# Designing a nanobody against a bacterial NTF2 fold protein

The target is a bacterial NTF2 fold domain-containing protein.

Target sequence: MSYIAKITESIHYEVYKEYEAVLLKIKSSERIVIIGDFYGDVEKVIISPKEEYCIMAGCGVIVYYLKEPFAPYDYKKKTGQWKEWYRTGDIWIESVMLDRNNHLVVKMENGNISKIKLI

Starting nanobody, numbered sequentially along the chain: QVQLVESGGGLVQPGGSLRLSCAASGFTISGAFMYWVRQAPGKGPEWLSHMGIGDDKTKYTDSVKGRFTISRDNAKNTLYLQMNSLKPDDTAVYYCVALLIGYTLRYYWGQGTQVTVSS

All structures and binding outcomes here are computed predictions, not measurements.

## Trial 1: T104P

Thr104, in the binder's CDR3 loop, only grazes target Ile32. Is it correct to say that T104P outperforms the starting design?

Result: Yes, it is predicted to bind better and becomes the running best. Pro104 merely brushes target Glu30, but binder Leu99 gains packing against target Ile32, and binder Tyr103 gains a backbone hydrogen bond to it. Proline probably helps by shaping the loop.

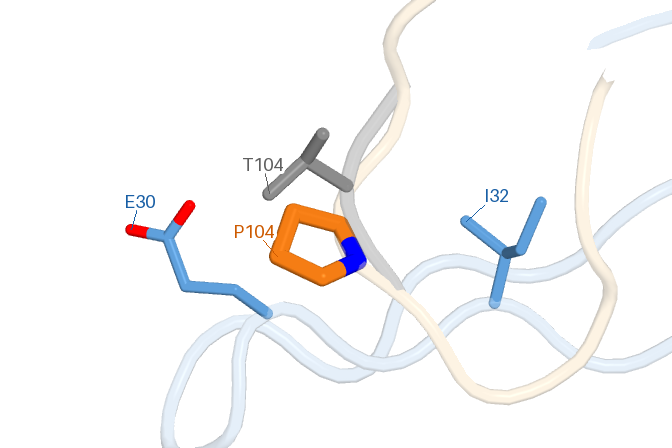
T104P, with the old side chain in gray, the new one in orange, and target Glu30 and Ile32 in blue. Here and below, any dashes link polar atoms that lie close in one sampled model; only those that persist from model to model count as bonds in the text.

## Trial 2: F33K/Y35F/G102R

In CDR1, Phe33 rests on target Glu18, Ala21 and Leu23, and Tyr35 hydrogen-bonds to Glu18. Binder Gly102 pairs backbones with target Ile32. Can we order F33K/Y35F/G102R without worrying about losing binding?

Result: No, predicted binding drops sharply, and no reliable pose emerges. Lost aromatic packing, a missing hydroxyl and crowding at the backbone pairing could each contribute.

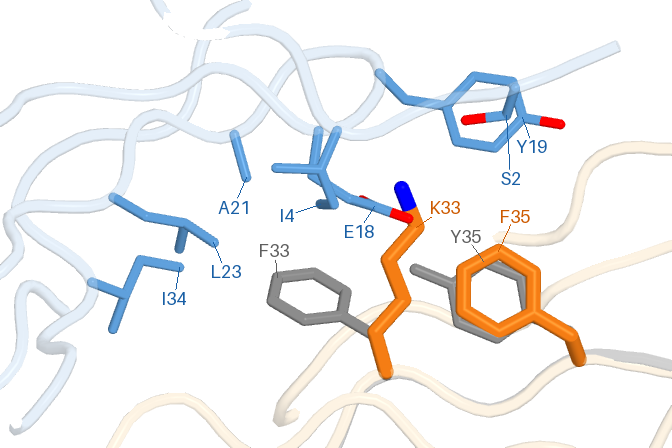
F33K and Y35F, laid onto the earlier pose near target Glu18, Ala21 and Leu23.

## Trial 3: H50K/K59N

In CDR2, His50 hydrogen-bonds to target Glu18 and lies against it and Tyr19. Binder Lys59 also touches Tyr19 and forms a salt bridge with target Glu20. Does H50K/K59N strengthen or weaken the complex?

Result: It weakens the modelled complex. Lys50 forms a salt bridge with Glu18 but loses the ring's packing, while Asn59 keeps only Tyr19. The new charge pair apparently cannot repay those losses.

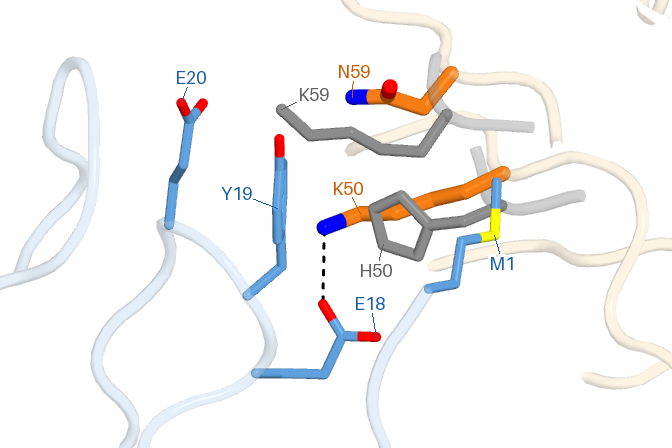
H50K/K59N beside target Glu18, Tyr19 and Glu20.

## Trial 4: G102D

Binder Gly102 hydrogen-bonds to the backbone of Ile32, in a target strand. How should G102D rank against the running best?

Result: Far below it in predicted binding, with no dependable placement. Since this replacement comes alone, glycine itself seems to matter. Pairing with the strand may require its small size or its unusual backbone freedom.

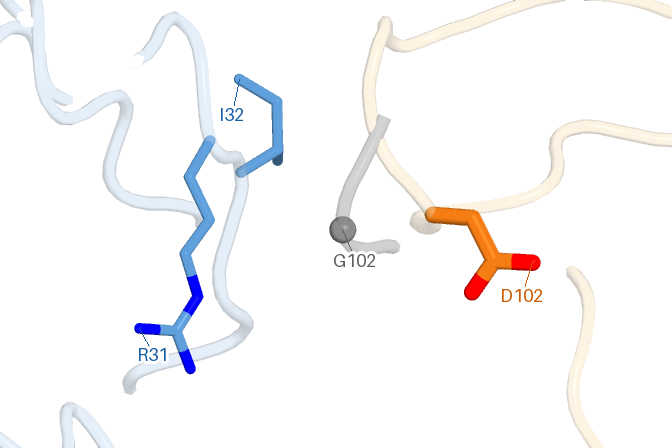
G102D with target Arg31 and Ile32.

## Trial 5: L100P

Leu100, in CDR3, makes only glancing contact with target Ile32. If L100P were made, would it lose its grip?

Result: No, its predicted grip stays about the same, and the replacement is not kept. Pro100 touches Ile32 just as lightly, suggesting that leucine's side chain contributes little here.

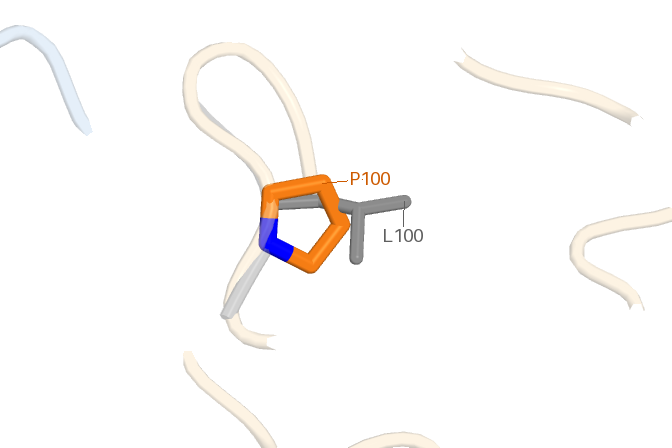
L100P, with no target residue close enough to be drawn.

## Trial 6: L99V/I101L/L105Y

CDR3 residues Leu99, Ile101 and Leu105 gather around target Ile32, and Leu105 also reaches target Ile4 and Tyr16. Can L99V/I101L/L105Y out-bind the running best?

Result: No, it is predicted to fall far short and finds no convincing pose. The side chains remain largely hydrophobic, so this patch probably demands particular shapes, although no single replacement can be blamed.

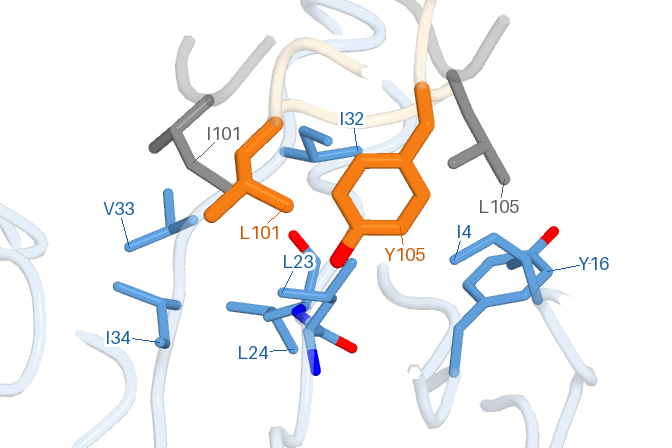
L105Y and I101L, overlaid on the earlier pose near target Ile4, Tyr16, Leu23 and Ile32.

## Trial 7: Y35L/L100A/G102K

Binder Tyr35 hydrogen-bonds to target Glu18. In CDR3, Leu100 skims target Ile32 and Gly102 bonds to its backbone. Is it correct to say that Y35L/L100A/G102K outperforms the running best?

Result: No, its computed binding is far poorer, and its placement is uncertain. Leucine cannot supply tyrosine's hydrogen bond, and trial 4 suggests that losing Gly102 could be damaging enough by itself.

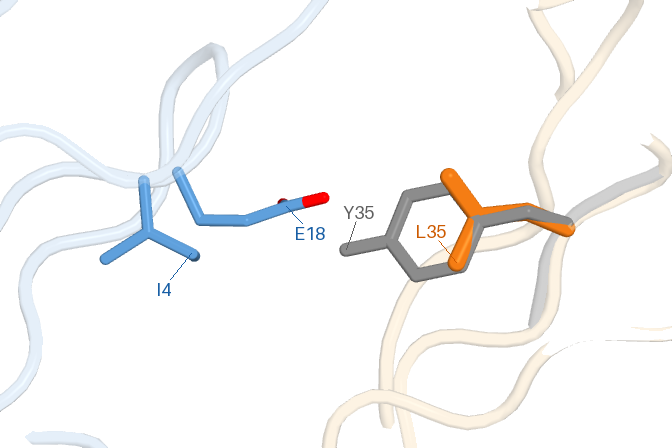
Y35L, set onto the earlier pose beside target Ile4 and Glu18.

## Trial 8: G54I/I101V

Gly54, in CDR2, has no lasting contact with the target, while binder Ile101 leans on target Ile32. Can we order G54I/I101V without risking binding?

Result: Yes, binding is expected to improve, and this becomes the running best. Ile54 nestles against target Ile34, Asp37, Tyr73 and Tyr75. Val101 only brushes target Ile32, Val33 and Ile34, and the backbone of binder Gly102 gains a hydrogen bond to target Arg31. Newly buried surface around position 54 is a plausible explanation, but the replacements are not tested separately.

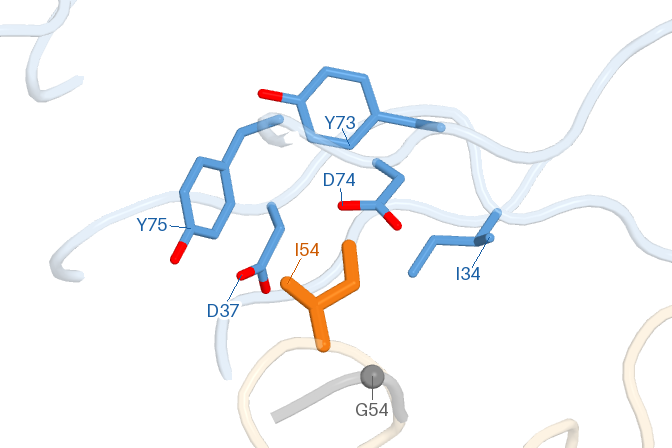
G54I among target Ile34, Asp37, Tyr73 and Tyr75.

## Trial 9: I29V/G31N/D55G

Ile29 and Gly31, in CDR1, make no consistent target contact. Asp55, in CDR2, rests on target Tyr75 and hydrogen-bonds to it. Does I29V/G31N/D55G strengthen or weaken the complex?

Result: Neither, in the prediction, so the running best stands. None of the new residues engages the target steadily, though binder Tyr107 gains a hydrogen bond to target Ser2. The lost contact with Tyr75 is perhaps dispensable, or else compensated.

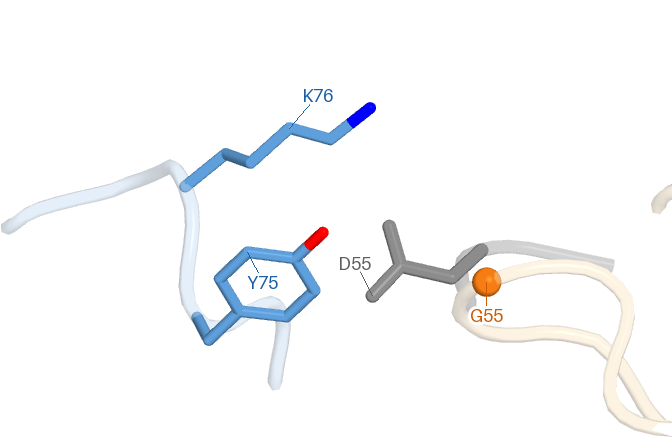
D55G near target Tyr75 and Lys76.

## Trial 10: I29V/L100P/Y107F

Binder Ile29 has no stable target contact. In CDR3, Leu100 grazes target Ile32 and Tyr107 lies against target Ile4. Where should I29V/L100P/Y107F rank against the running best?

Result: Above it in predicted binding, and all three replacements carry forward. Their own contacts are essentially unchanged, while binder Val101 now packs against target Val33. A subtle adjustment of CDR3 may be responsible, but the contacts do not reveal which replacement helps.

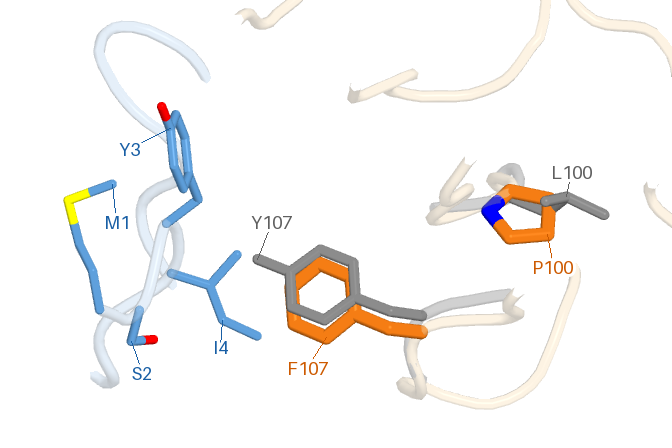
Y107F and L100P with target Met1, Ser2, Tyr3 and Ile4.

## Trial 11: Y35W/D55F/P100N

Binder Tyr35 touches target Tyr3 and hydrogen-bonds to target Glu18. Binder Asp55 bonds to target Tyr75, and Pro100, in CDR3, skims target Ile32. Would Y35W/D55F/P100N lose its grip?

Result: Yes, its modelled grip loosens greatly, leaving no trustworthy pose. Larger rings may crowd the interface and disrupt hydrogen bonds, while removing proline may relax CDR3. These effects cannot be separated here.

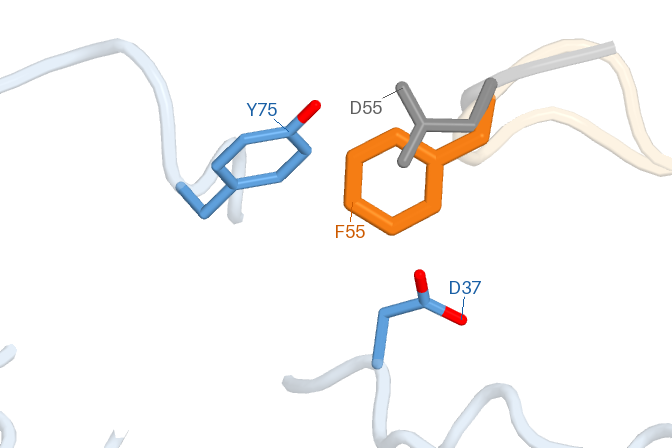
D55F, superimposed on the earlier pose near target Asp37 and Tyr75.

## Trial 12: Y35R

Binder Tyr35 combines packing against target Tyr3 with a hydrogen bond to the acidic target residue Glu18. Can Y35R out-bind the running best?

Result: No, it is predicted to fall short. Arg35 forms a salt bridge with Glu18, but the Tyr3 contact disappears and binder His50 stops packing against Glu18. As in trial 3, a well-fitting ring seems worth more than an opposite charge.

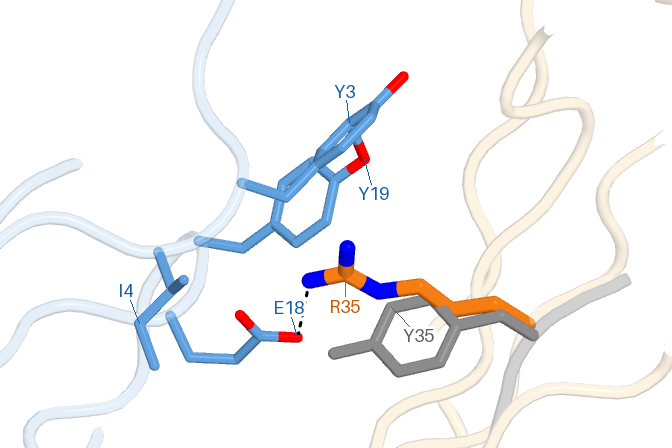
Y35R beside target Tyr3, Ile4, Glu18 and Tyr19.

## Trial 13: F33Y/D55H/V101M

Binder Phe33 covers target Glu18, Ala21 and Leu23. Binder Asp55 bonds to target Tyr75, and Val101, in CDR3, meets target Val33. Is it correct to say that F33Y/D55H/V101M outperforms the running best?

Result: No, it is predicted to underperform by a wide margin. Yet Tyr33 keeps the same partners, His55 touches Tyr75 and hydrogen-bonds to target Asp37, and Met101 spans target Leu23, Ile32, Val33 and Ile34. These contacts do not explain the loss, although burying Tyr33's hydroxyl could carry a cost.

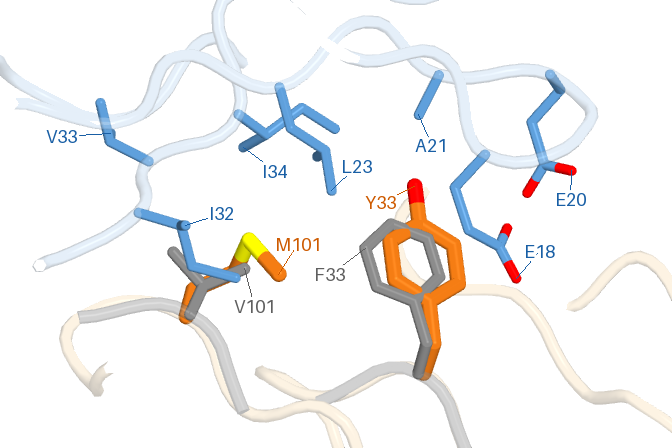
F33Y and V101M with target Glu18, Ala21, Leu23, Ile32, Val33 and Ile34.

## Trial 14: D55Y/Y103W

Binder Asp55 hydrogen-bonds to target Tyr75, and Tyr103, in CDR3, pairs backbones with target Ile32. Can we order D55Y/Y103W without worrying about binding?

Result: No, binding is expected to drop. Tyr55 lies against target Asp37 and Tyr75 without the hydrogen bond, and Trp103 retains the backbone pairing. Binder Val101 and Phe107 even gain contacts with target Ile32 and Met1, respectively. The added bulk may fit awkwardly, but the contacts leave the cause unclear.

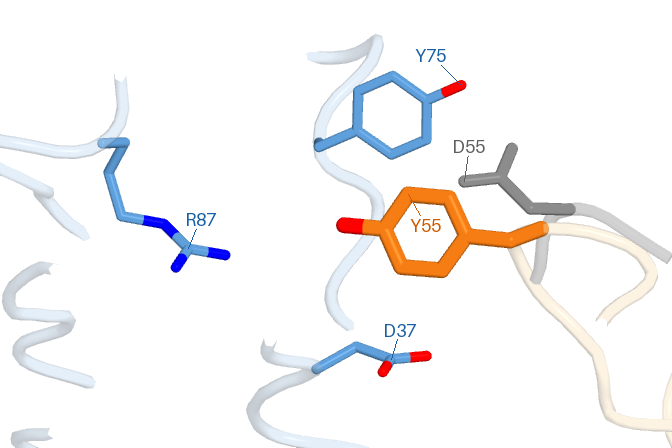
D55Y near target Asp37, Tyr75 and Arg87.

## Trial 15: F33L/L105G

Binder Phe33 sits on target Glu18, Ala21 and Leu23. Binder Leu105 contacts target Ile4, Tyr16 and Ile32, and shares a backbone hydrogen bond with target Glu30. Does F33L/L105G strengthen or weaken the complex?

Result: It greatly weakens the predicted complex, and no clear binding mode remains. Both replacements remove hydrophobic bulk, probably leaving gaps, and glycine may also make CDR3 too flexible.

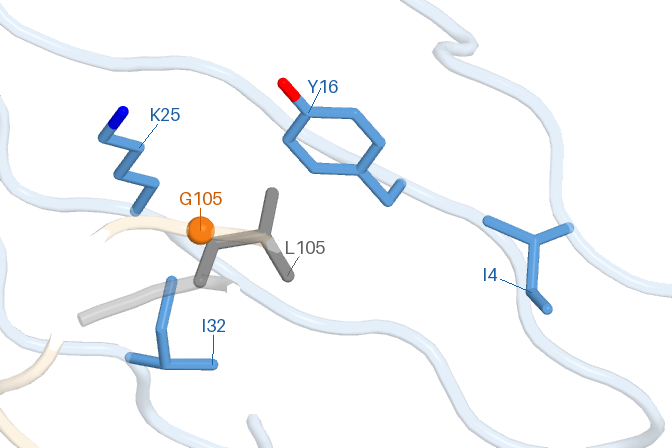
L105G, laid onto the earlier pose near target Ile4, Tyr16 and Ile32.

## Trial 16: D55G

Binder Asp55 still packs against and hydrogen-bonds to target Tyr75. How should D55G alone rank against the running best?

Result: About level in predicted binding, so Asp55 stays. Gly55 makes no persistent contact, which suggests that aspartate's bond adds little, perhaps because water can satisfy the same groups.

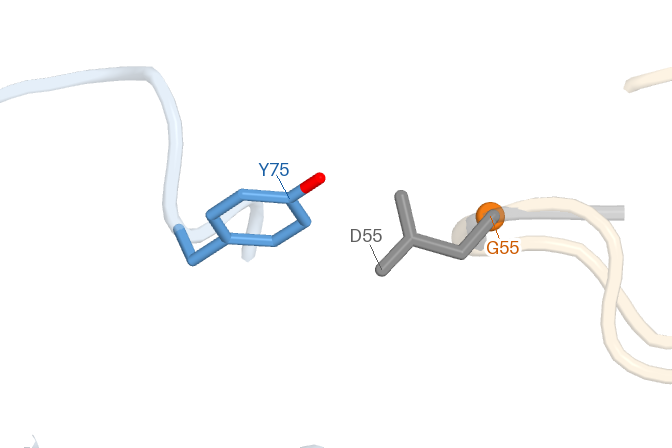
D55G beside target Tyr75.

## Trial 17: L99S

Leu99, near the start of CDR3, presses against target Ile32. If L99S were made, would it lose its grip?

Result: Yes, its predicted grip loosens severely, and the binder cannot be placed reliably. Small, polar serine presumably leaves a hole in the hydrophobic cluster around Ile32.

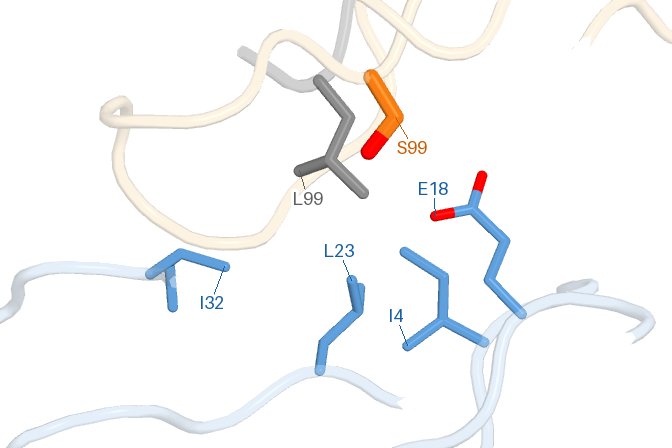
L99S with target Ile4, Glu18, Leu23 and Ile32.

## Trial 18: V101M

Binder Val101 rests against Val33, in the target strand that pairs with CDR3. Can V101M out-bind the running best?

Result: Yes, it is predicted to, and it becomes the running best. Met101 reaches target Leu23, Ile32, Val33 and Ile34, probably because its long, flexible side chain follows a surface that valine cannot span. The loss in trial 13 therefore points to F33Y, D55H or their interplay with methionine.

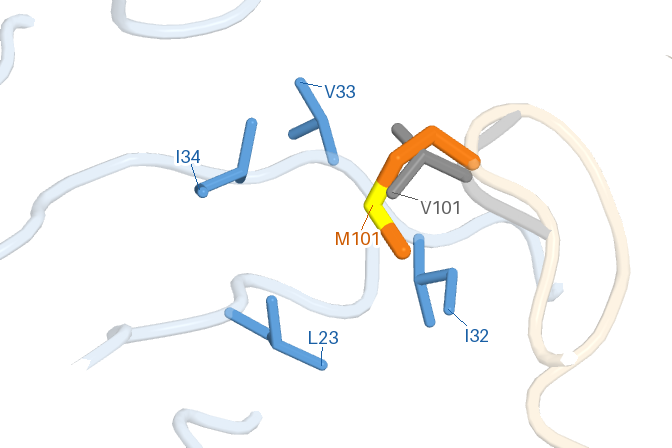
V101M among target Leu23, Ile32, Val33 and Ile34.

## The overall best design

The best design comes from trial 18 and carries I29V/G54I/L100P/I101M/T104P/Y107F relative to the start. It is predicted to bind far better than the starting nanobody, with a confidently modelled interface.

Final sequence: QVQLVESGGGLVQPGGSLRLSCAASGFTVSGAFMYWVRQAPGKGPEWLSHMGIIDDKTKYTDSVKGRFTISRDNAKNTLYLQMNSLKPDDTAVYYCVALPMGYPLRFYWGQGTQVTVSS

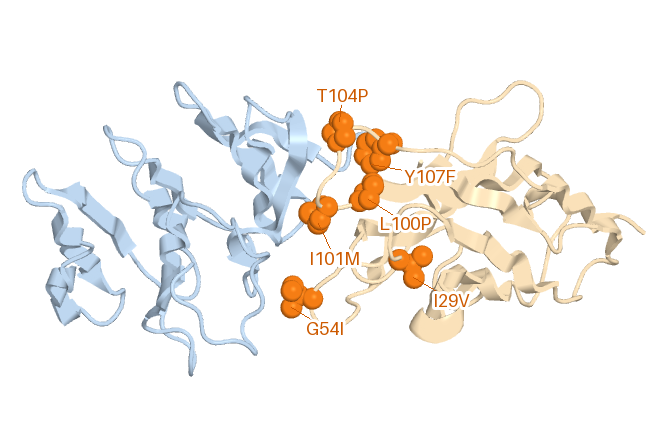
The whole final complex, with the target in pale blue, the binder in pale orange and side chains that differ from the start as orange spheres.

## What does this target want from a binder?

The predictions favor a CDR3 that pairs with the backbone of target Ile32 through binder Gly102 and Tyr103, surrounded by well-fitted hydrophobic side chains. Binder Leu99, Met101, Leu105 and Phe107 together cover target Ile4, Tyr16, Leu23 and Ile32 to Ile34. Single replacements give the clearest support for leucine at 99, methionine at 101, glycine at 102 and proline at 104.

Around target Glu18, they favor rings: binder Phe33 for packing, and Tyr35 and His50 for hydrogen bonds. Binder Ile54 adds hydrophobic contact near target Ile34 and Tyr75. Binder Lys57 forms salt bridges with target Glu20 and Asp37, and framework Trp47 meets target Tyr3, though neither is tested by replacement. Binder position 55 tolerates glycine, and position 100 accepts leucine or proline.

The predictions argue against adding a side chain at binder position 102, making 99 small and polar, or trading the rings around target Glu18 for positive charges. Changes at 33 or 105 and aromatic residues at 55 also fare poorly, although they appear only in combinations. Throughout, modelled binding seems to depend more on fit than on simply adding contacts.